# Shaping a helical minibinder against ribosomal protein uL24

A loop arginine, with its long stem and charged tip, stood out at one end of the binding site on large ribosomal subunit protein uL24 from Methanococcus maripaludis. The designs below varied a 90-residue minibinder against this site. All structures and binding effects were inferred by computation, not observed in experiments.

Target sequence: MVLTNSKQPRKQRKALYNAPLHLRNSVMAAMLSKELKEKFNKNSLPVKKGDTVKVLRGNFKGIEGEVSKVDYAGYKIIVEGVVNKKQDGTETAYPIHPSNVMITKLDESDEKRFKNSSN

Starting binder sequence: ESELMRIFNAQAEAFMESLRTAESEDEYEFMEMQLDKFEELLRYMRRQSRDDPEMQAEIRYAMRELRRFRRMLRRRWREFRRRERRRRRQ

Backbone model:
């Protein structure tokens, strides 16, 4: 049972959904590499599935991999190679926050990402 | 746990990890931008939730924590810049 705010989830979702786009996207943003910053004249972008990222810190620092999932409910991303290994040898994804990665390659299939970004 | 507190807690955890390990001017600039944008989101949500005392309390708490994080950020950024100035003299 949710003990707090369960009685008004629609109001929270409405307020959050109606927030200006750049504010909503900022919770999923990651730094761009120097090359990408220069190419696109931006410091960061929201992470998308298909981007390649490098983990900047934590137990997985230095791992570079493709983003396989963006979890908007948990505000985390799943990166190939960023996994916990269970005792039986199976691997489970270890979700990481986008602020702990740097985008090194963009999935350029969505051209809207690159146009006329304010802020 | 409310949606606002879920977002805040995820952002706070990531911010603190970043603050402990930042080694470049770009990382400090990114952290400051994150704090600024989250503060703007909180101000927007505060306006949209004036009839919700529980959400108003959550927003006040998150704002206090953002001020604390900003003080920590500014101290660490100043320390980083001092270290960089010393390194460049060598």
């Amino acid at each position: 049972m949710v003990l707090t705010n369960s009685k008004q989830p629609r109001k929270q979702r409405k307020a959050l959904y109606n927030a200006p786009l750049h504010l909503r996207n900022s919770v999923m943003a990651a730094m761009l590499s120097k090359e990408l910053k220069e190419k696109f004249n931006k410091n960061s972008l929201p992470v998308k599935k298909g981007d390649t990222v490098k983990v900047l810190r934590g137990n997985f620092k230095g791992i570079e991999g493709e983003v396989s999932k963006v979890d908007y409910a948990g505000y985390k991303i799943i990166v190939e190679g960023v996994v916990n290994k269970k005792q039986d040898g199976t691997e489970t994804a270890y979700p990481i926050h986008p602020s702990n990665v740097m985008i090194t390659k963009l999935d350029e299939s969505d051209e809207k990402r690159f146009k006329n970004s304010s802020n | 746990e409310s949606e606002l507190m879920r977002i805040f807690n995820a952002q706070a955890e990531a911010f603190m990890e970043s603050l402990r390990t930042a080694e470049s001017e770009d990382e400090y600039e990114f952290m400051e931008m994150q704090l600024d944008k989250f503060e703007e989101l909180l101000r927007y949500m505060r306006r949209q939730s004036r009839d919700d005392p529980e959400m108003q309390a959550e927003i006040r708490y998150a704002m206090r924590e953002l001020r604390r994080f900003r003080r920590m950020l500014r101290r660490r950024w100043r320390e980083f810049r001092r270290r960089e100035r010393r390194r460049r003299r060598q």

That arginine, target Arg57, met binder Glu17, Ser18 and Thr21 from helix 1 and Glu27 from helix 2. Binder Gln11 and Ala14 lay against target His97, while binder Phe30 covered a patch around target Met31 and Ser44. Farther along, binder Ile7 rested on target Leu16 and Tyr75, and binder Tyr44 on target Asn18, Ala19 and Pro20.

Every replacement was made in the binder, each time starting from the best design so far.

## Mid-helix 2 and the arginine loop

In design 1, the predicted interface after p.Met33Glu and p.Leu41Ile was about as stable as before, and neither replacement was kept. On helix 2, Glu33 hydrogen-bonded to target Ser44, which methionine had only grazed, and Ile41 settled against target Leu23 and Val27. However, the binder shifted and lost a hydrogen bond and a salt bridge to target Arg57, perhaps cancelling those gains.

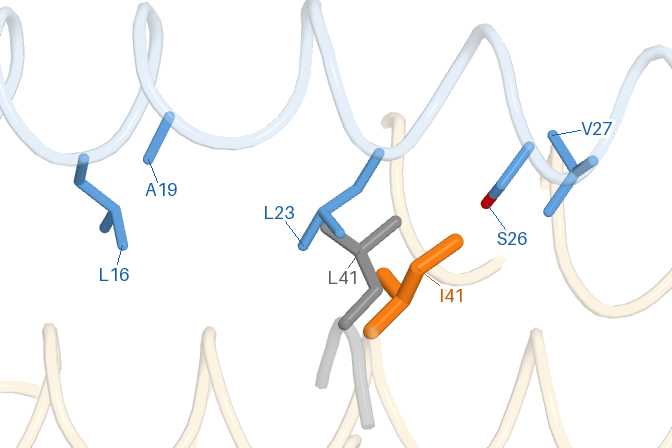
The p.Leu41Ile replacement, with the old side chain in gray, the new one in orange, and target Leu16, Leu23 and Val27 among the residues in blue. In every panel, a dashed line is a polar contact in that particular model; only those that persist from model to model count as bonds in the text.

With p.Ser18Gly, p.Gln48Glu and p.Glu54Arg, design 2 was predicted to bind more strongly and became the best design so far. Gly18 in helix 1 gave up serine's hydrogen bonds to target Arg57 and Asn100. Glu48 in helix 2 drew back from target Ala15, and Arg54 in helix 3 lost a faint contact with target Lys7. These losses did not explain the improvement, and no single replacement could be credited.

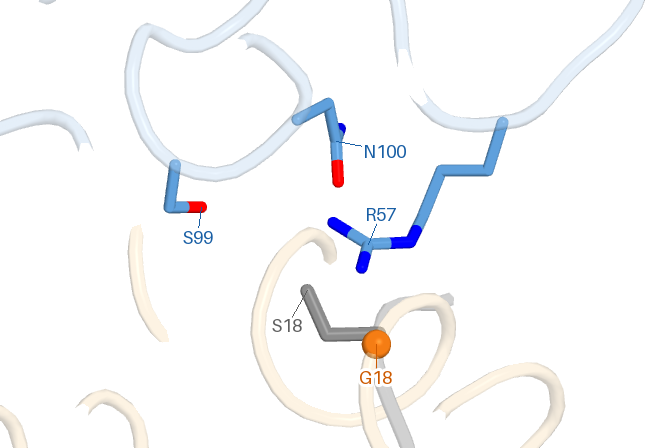
The p.Ser18Gly replacement beside target Arg57, Ser99 and Asn100.

## The faces against target His97 and Leu23

For predicted binding, p.Ala14Gly with p.Leu41Ile (design 3) was a slight step backward and was dropped. Without alanine's methyl group, position 14 in helix 1 only skimmed target His97. Isoleucine, which branches closer to the backbone than leucine, leaned on target Leu23 instead of Leu16. The binder moved, and its Ile7 also left target Leu16.

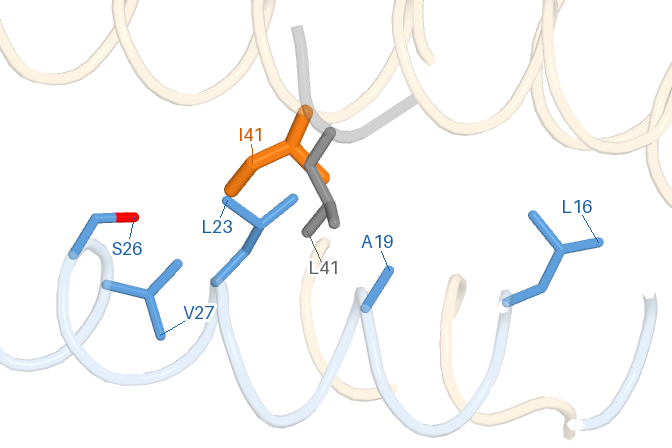
The p.Leu41Ile replacement among target Leu16, Ala19, Leu23 and Val27.

After p.Ala14Gly and p.Glu40Ser, the modelled interface of design 4 was about as stable as before, so design 2 stayed in place. Gly14 again eased off target His97, and the short Ser40 in helix 2 lost glutamate's hydrogen bond to target His22 and its contact with Leu23. In the shifted complex, a new salt bridge from binder Glu3 to target Arg24 may have compensated.

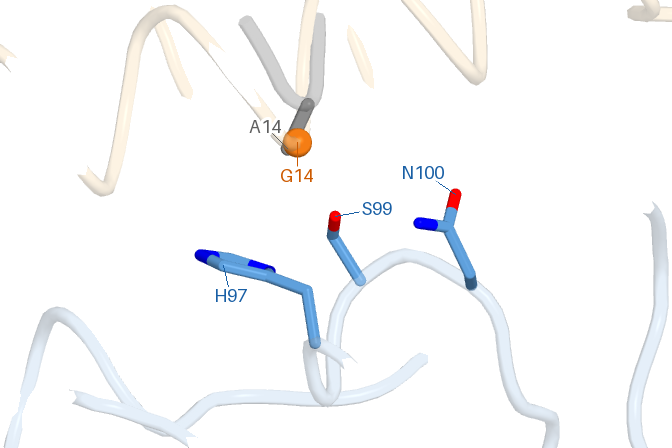
The p.Ala14Gly replacement facing target His97, Ser99 and Asn100.

Design 5 repeated p.Met33Glu and p.Leu41Ile, now on design 2, and was expected to bind less strongly. Glu33 lay against target Asn43, without the Ser44 hydrogen bond of design 1, and Ile41 traded target Leu16 for His22 and Leu23. The binder slid, taking its Ile7 off target Leu16 and breaking the bond between its Glu3 and target Tyr75. The pair was dropped: neutral in one sequence, it had been unfavorable in another.

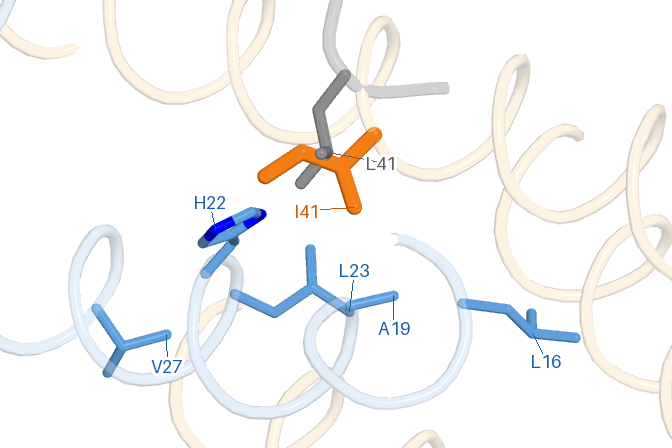
The p.Leu41Ile replacement near target Leu16, His22 and Leu23.

In computed binding, p.Ala14Asp with p.Lys37His (design 6) was a large step backward and was discarded. Asp14 left target His97 to hydrogen-bond with Ser99 and Asn100, while His37 in helix 2 stayed on target Ser26 and added a bond to its backbone. Despite these bonds, the binder shifted and its Ile7 lost both target Leu16 and Tyr75. Burying a carboxylate where a methyl group had fitted may have been costly, although that replacement was not tested alone.

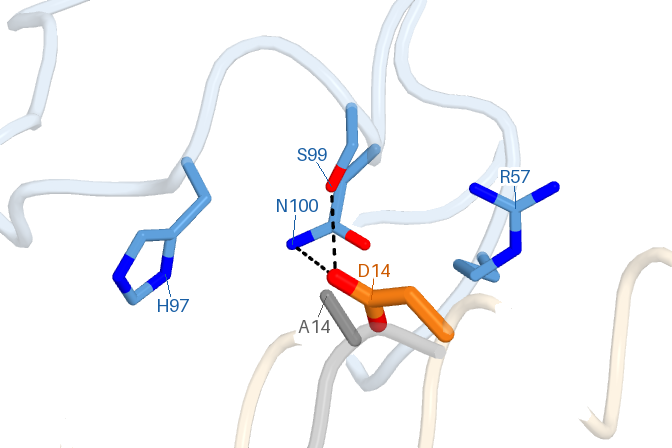
The p.Ala14Asp replacement with target Arg57, His97, Ser99 and Asn100.

The interface after p.Ala10Val and p.Tyr44Gln (design 7) was predicted to be less stable, and neither was retained. The larger Val10 in helix 1 made firmer contact with target Tyr75. In helix 2, however, Gln44 lost tyrosine's hold on target Asn18, Ala19 and Pro20, including a backbone hydrogen bond, and the binder moved. A broad ring probably suited that loop better than a flexible amide.

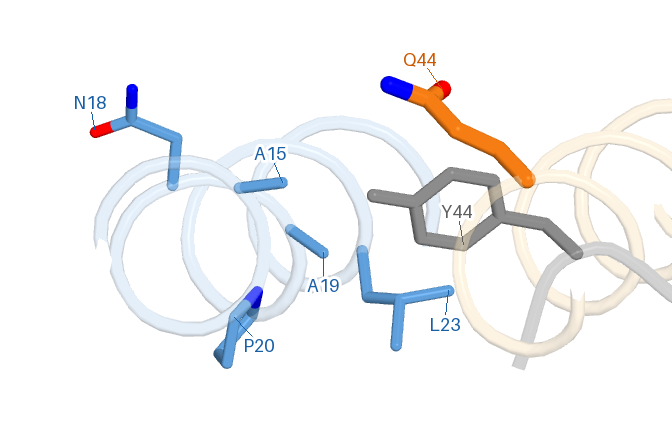
The p.Tyr44Gln replacement opposite target Asn18, Ala19 and Pro20.

## Around target Arg57

For predicted binding, p.Gly18Glu with p.Met33Gly (design 8) was neither a gain nor a loss, and was not carried forward. Glu18 lay along target Arg57, which glycine had hardly reached, but formed no salt bridge. Gly33 gave up a marginal contact with target Ser44. At this stage, position 18 apparently did not require glycine.

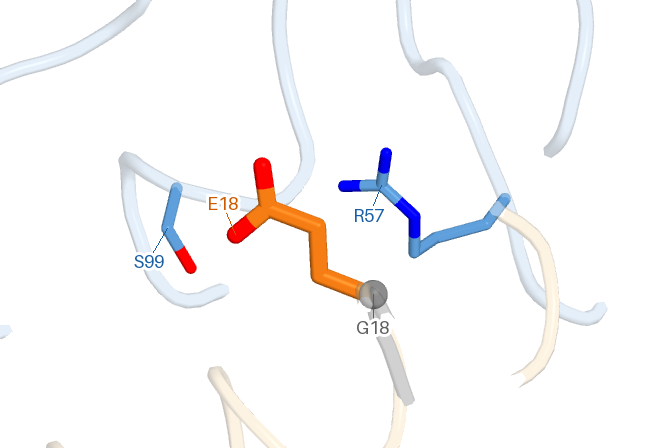
The p.Gly18Glu replacement next to target Arg57 and Ser99.

With p.Glu17Trp and p.Asp52Tyr, the computed interface of design 9 was about as stable as before, so neither was adopted. Trp17 extended glutamate's contact with target Arg57 to Gly58. Tyr52, at a previously unengaged loop position, reached target Leu3, Lys7, Gln8 and Lys11. The added aromatic surface may have been offset by the loss of polar bonds to target Arg57 and Tyr75.

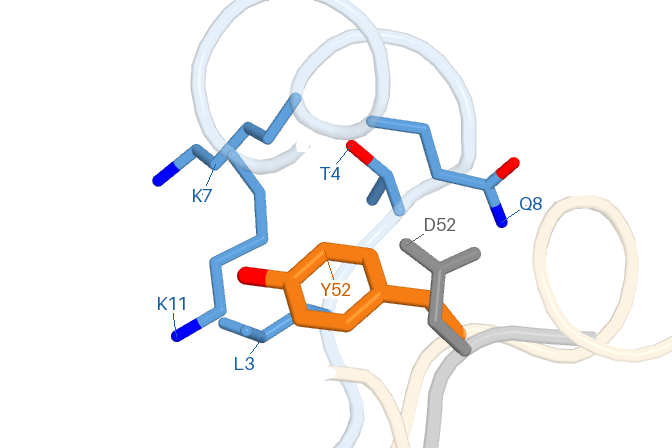
The p.Asp52Tyr replacement with target Leu3, Lys7, Gln8 and Lys11.

After p.Leu4Gln, p.Glu17Thr and p.Phe38Asp, design 10 had a far less stable predicted interface and was discarded. Previously, binder Glu17 had rested on target Arg57, while binder Leu4 and Phe38 had brushed target Gln12 and Val27, respectively. The new complex could not be placed reliably, so its contacts offered no explanation. Making two hydrophobic positions polar might have disturbed the binder's own helical packing.

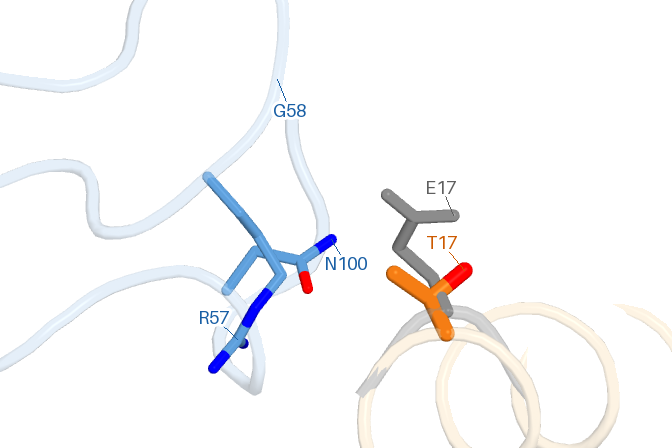
The p.Glu17Thr replacement with target Arg57, Gly58 and Asn100.

Design 11, carrying p.Thr21Gly and p.Met31Phe, was predicted to bind more strongly and became the best design so far. Gly21 surrendered threonine's hydrogen bond to target Arg57. In helix 2, where Met31 had made no lasting contact, Phe31 pressed against target Arg57 and Ser99, and binder Glu17 also gained a bond to target Asn100. Aromatic rings pair well with arginine, and glycine may have made room, but the two effects were not separated.

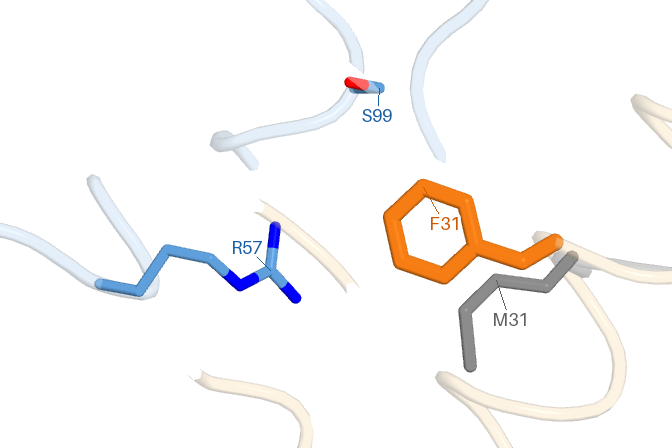
The p.Met31Phe replacement against target Arg57 and Ser99.

## Helix 1 along target His97 to Asn100

In modelled binding, p.Gln11Leu with p.Glu40Ser (design 12) was a slight step backward and was not kept. Leu11 could not reproduce glutamine's hydrogen bond to target His97 and only brushed Val27. Ser40 again let go of target His22 and Leu23. The binder shifted, moving its Ile7 from target Leu16 toward Pro20 and Leu23.

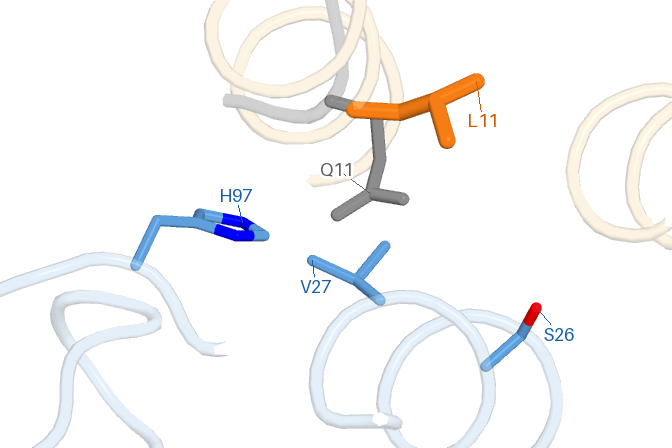
The p.Gln11Leu replacement near target Ser26, Val27 and His97.

The predicted interface after p.Gln11Leu and p.Ala14Gly (design 13) was about as stable as before, leaving design 11 in place. Both replacements loosened contact with target His97, but the Gly14 backbone bonded to target Ser99. The backbone of binder Ala10 picked up target His97, and binder Glu13 formed a salt bridge with target Lys76, plausibly balancing the losses.

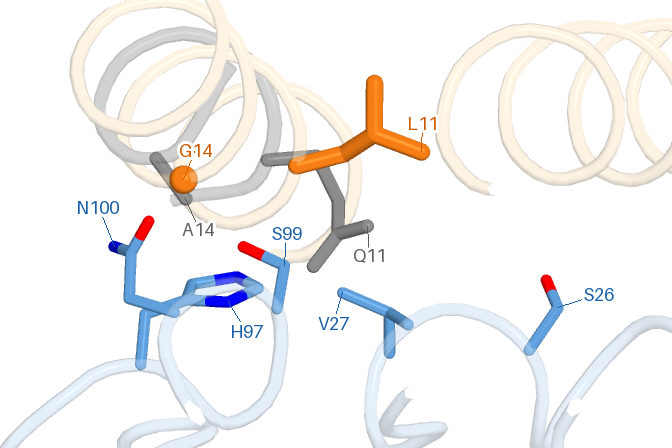
The p.Ala14Gly and p.Gln11Leu replacements with target Val27, His97, Ser99 and Asn100.

With p.Ala14Gly and p.Pro53Arg, design 14 was expected to bind more strongly and became the best design so far. Alanine's contact with target His97 gave way to hydrogen bonds from the backbones of binder Gly14 and Gly18 to target Asn100, and binder Glu13 again paired with target Lys76. Removing the methyl may have let helix 1 approach more closely, though glycine here had brought no net gain in earlier combinations. Like the proline before it, Arg53 made no persistent target contact, but it could have contributed through the structure of helix 3.

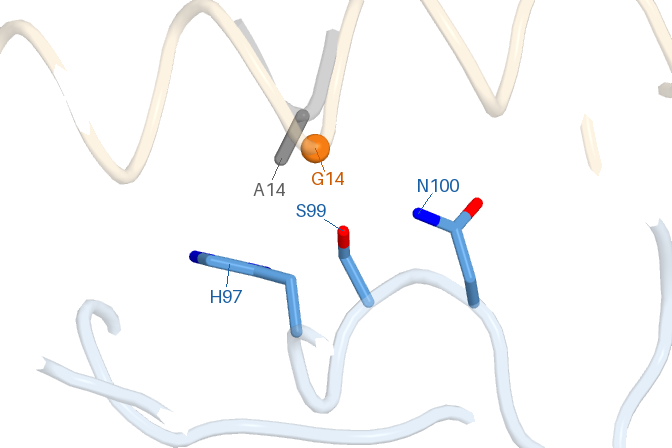
The p.Ala14Gly replacement alongside target His97, Ser99 and Asn100.

## The surface around target Ser26 and Val27

For predicted binding, p.Gly21Thr with p.Lys37Arg (design 15) was a slight step backward and was dropped. Thr21 restored its hydrogen bond to target Arg57. Arg37 kept target Ser26 but left Leu23, bonding instead to target Ser44 and the backbone of Ser118 and Asn119. Meanwhile, binder Gly14 and Gly18 lost their bonds to target Asn100, which may have mattered more than the additions.

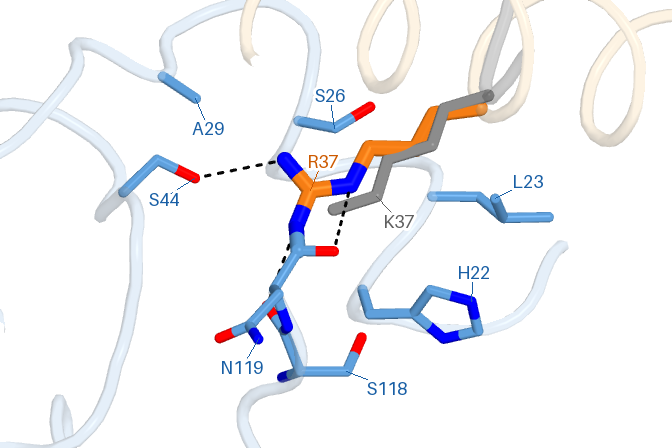
The p.Lys37Arg replacement among target Leu23, Ser26, Ser44, Ser118 and Asn119.

After p.Arg6Ile, p.Ile7Phe and p.Asp26Glu, the modelled interface of design 16 was less stable, and none was retained. Each residue kept its predecessor's partners: Ile6 grazed target Ala73 and Tyr75, Phe7 sat on target Leu16, Val27 and Tyr75, and Glu26 in helix 2 paired with target Lys37. However, binder Gln11 came off target Val27 and binder Leu41 off target Leu23. The bulkier ring at position 7 may have crowded these neighbors.

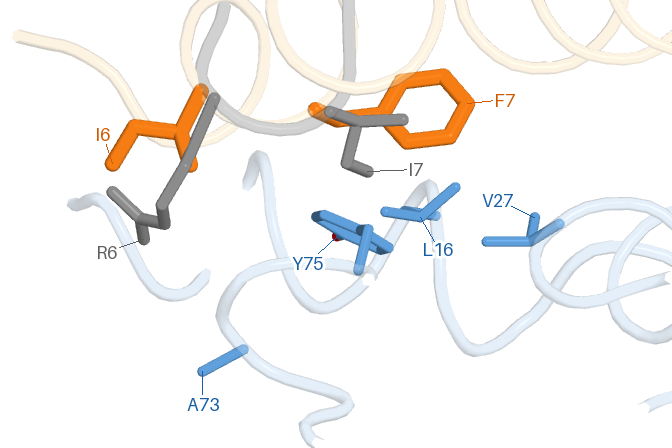
The p.Ile7Phe and p.Arg6Ile replacements with target Leu16, Val27, Ala73 and Tyr75.

## The whole interface

Design 14 was the best overall, with a confidently modelled interface and far better predicted binding than the start. It carried p.Ala14Gly, p.Ser18Gly, p.Thr21Gly, p.Met31Phe, p.Gln48Glu, p.Pro53Arg and p.Glu54Arg.

Final binder sequence: ESELMRIFNAQAEGFMEGLRGAESEDEYEFFEMQLDKFEELLRYMRRESRDDRRMQAEIRYAMRELRRFRRMLRRRWREFRRRERRRRRQ

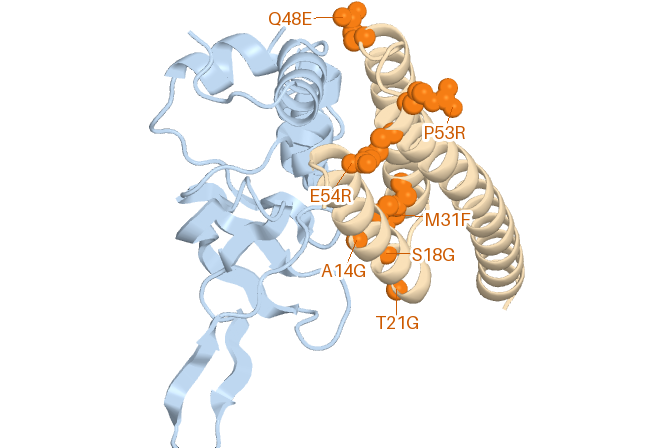
The final complex, with the target in pale blue, the binder in pale orange, and side chains that differ from the start as orange spheres.

Around target Arg57, Ser99 and Asn100, the predictions favored small residues on helix 1 beside aromatic ones on helix 2. The best combination had glycine at binder positions 14, 18 and 21, with backbone bonds to target Asn100, and phenylalanine at 30 and 31. Acidic binder residues bordered this region, with Glu13, Glu23, Asp26 and Glu27 pairing with target Lys76, Lys61, Lys37 and Arg57, respectively.

On the hydrophobic patch of target Leu16, Leu23, Val27 and Tyr75, the predictions favored the binder's aliphatic Ile7 and Leu41. These were flanked by a hydrogen-bonding Gln11 at target His97 and an aromatic Tyr44 over target Asn18 to Pro20.

The predictions disfavored designs with aspartate at binder position 14 or 38, a bulky ring at 7, or no ring at 44, although each of those replacements came with others. New contacts alone were a poor guide to predicted binding, and no design that pulled binder Ile7 off target Leu16 came out ahead.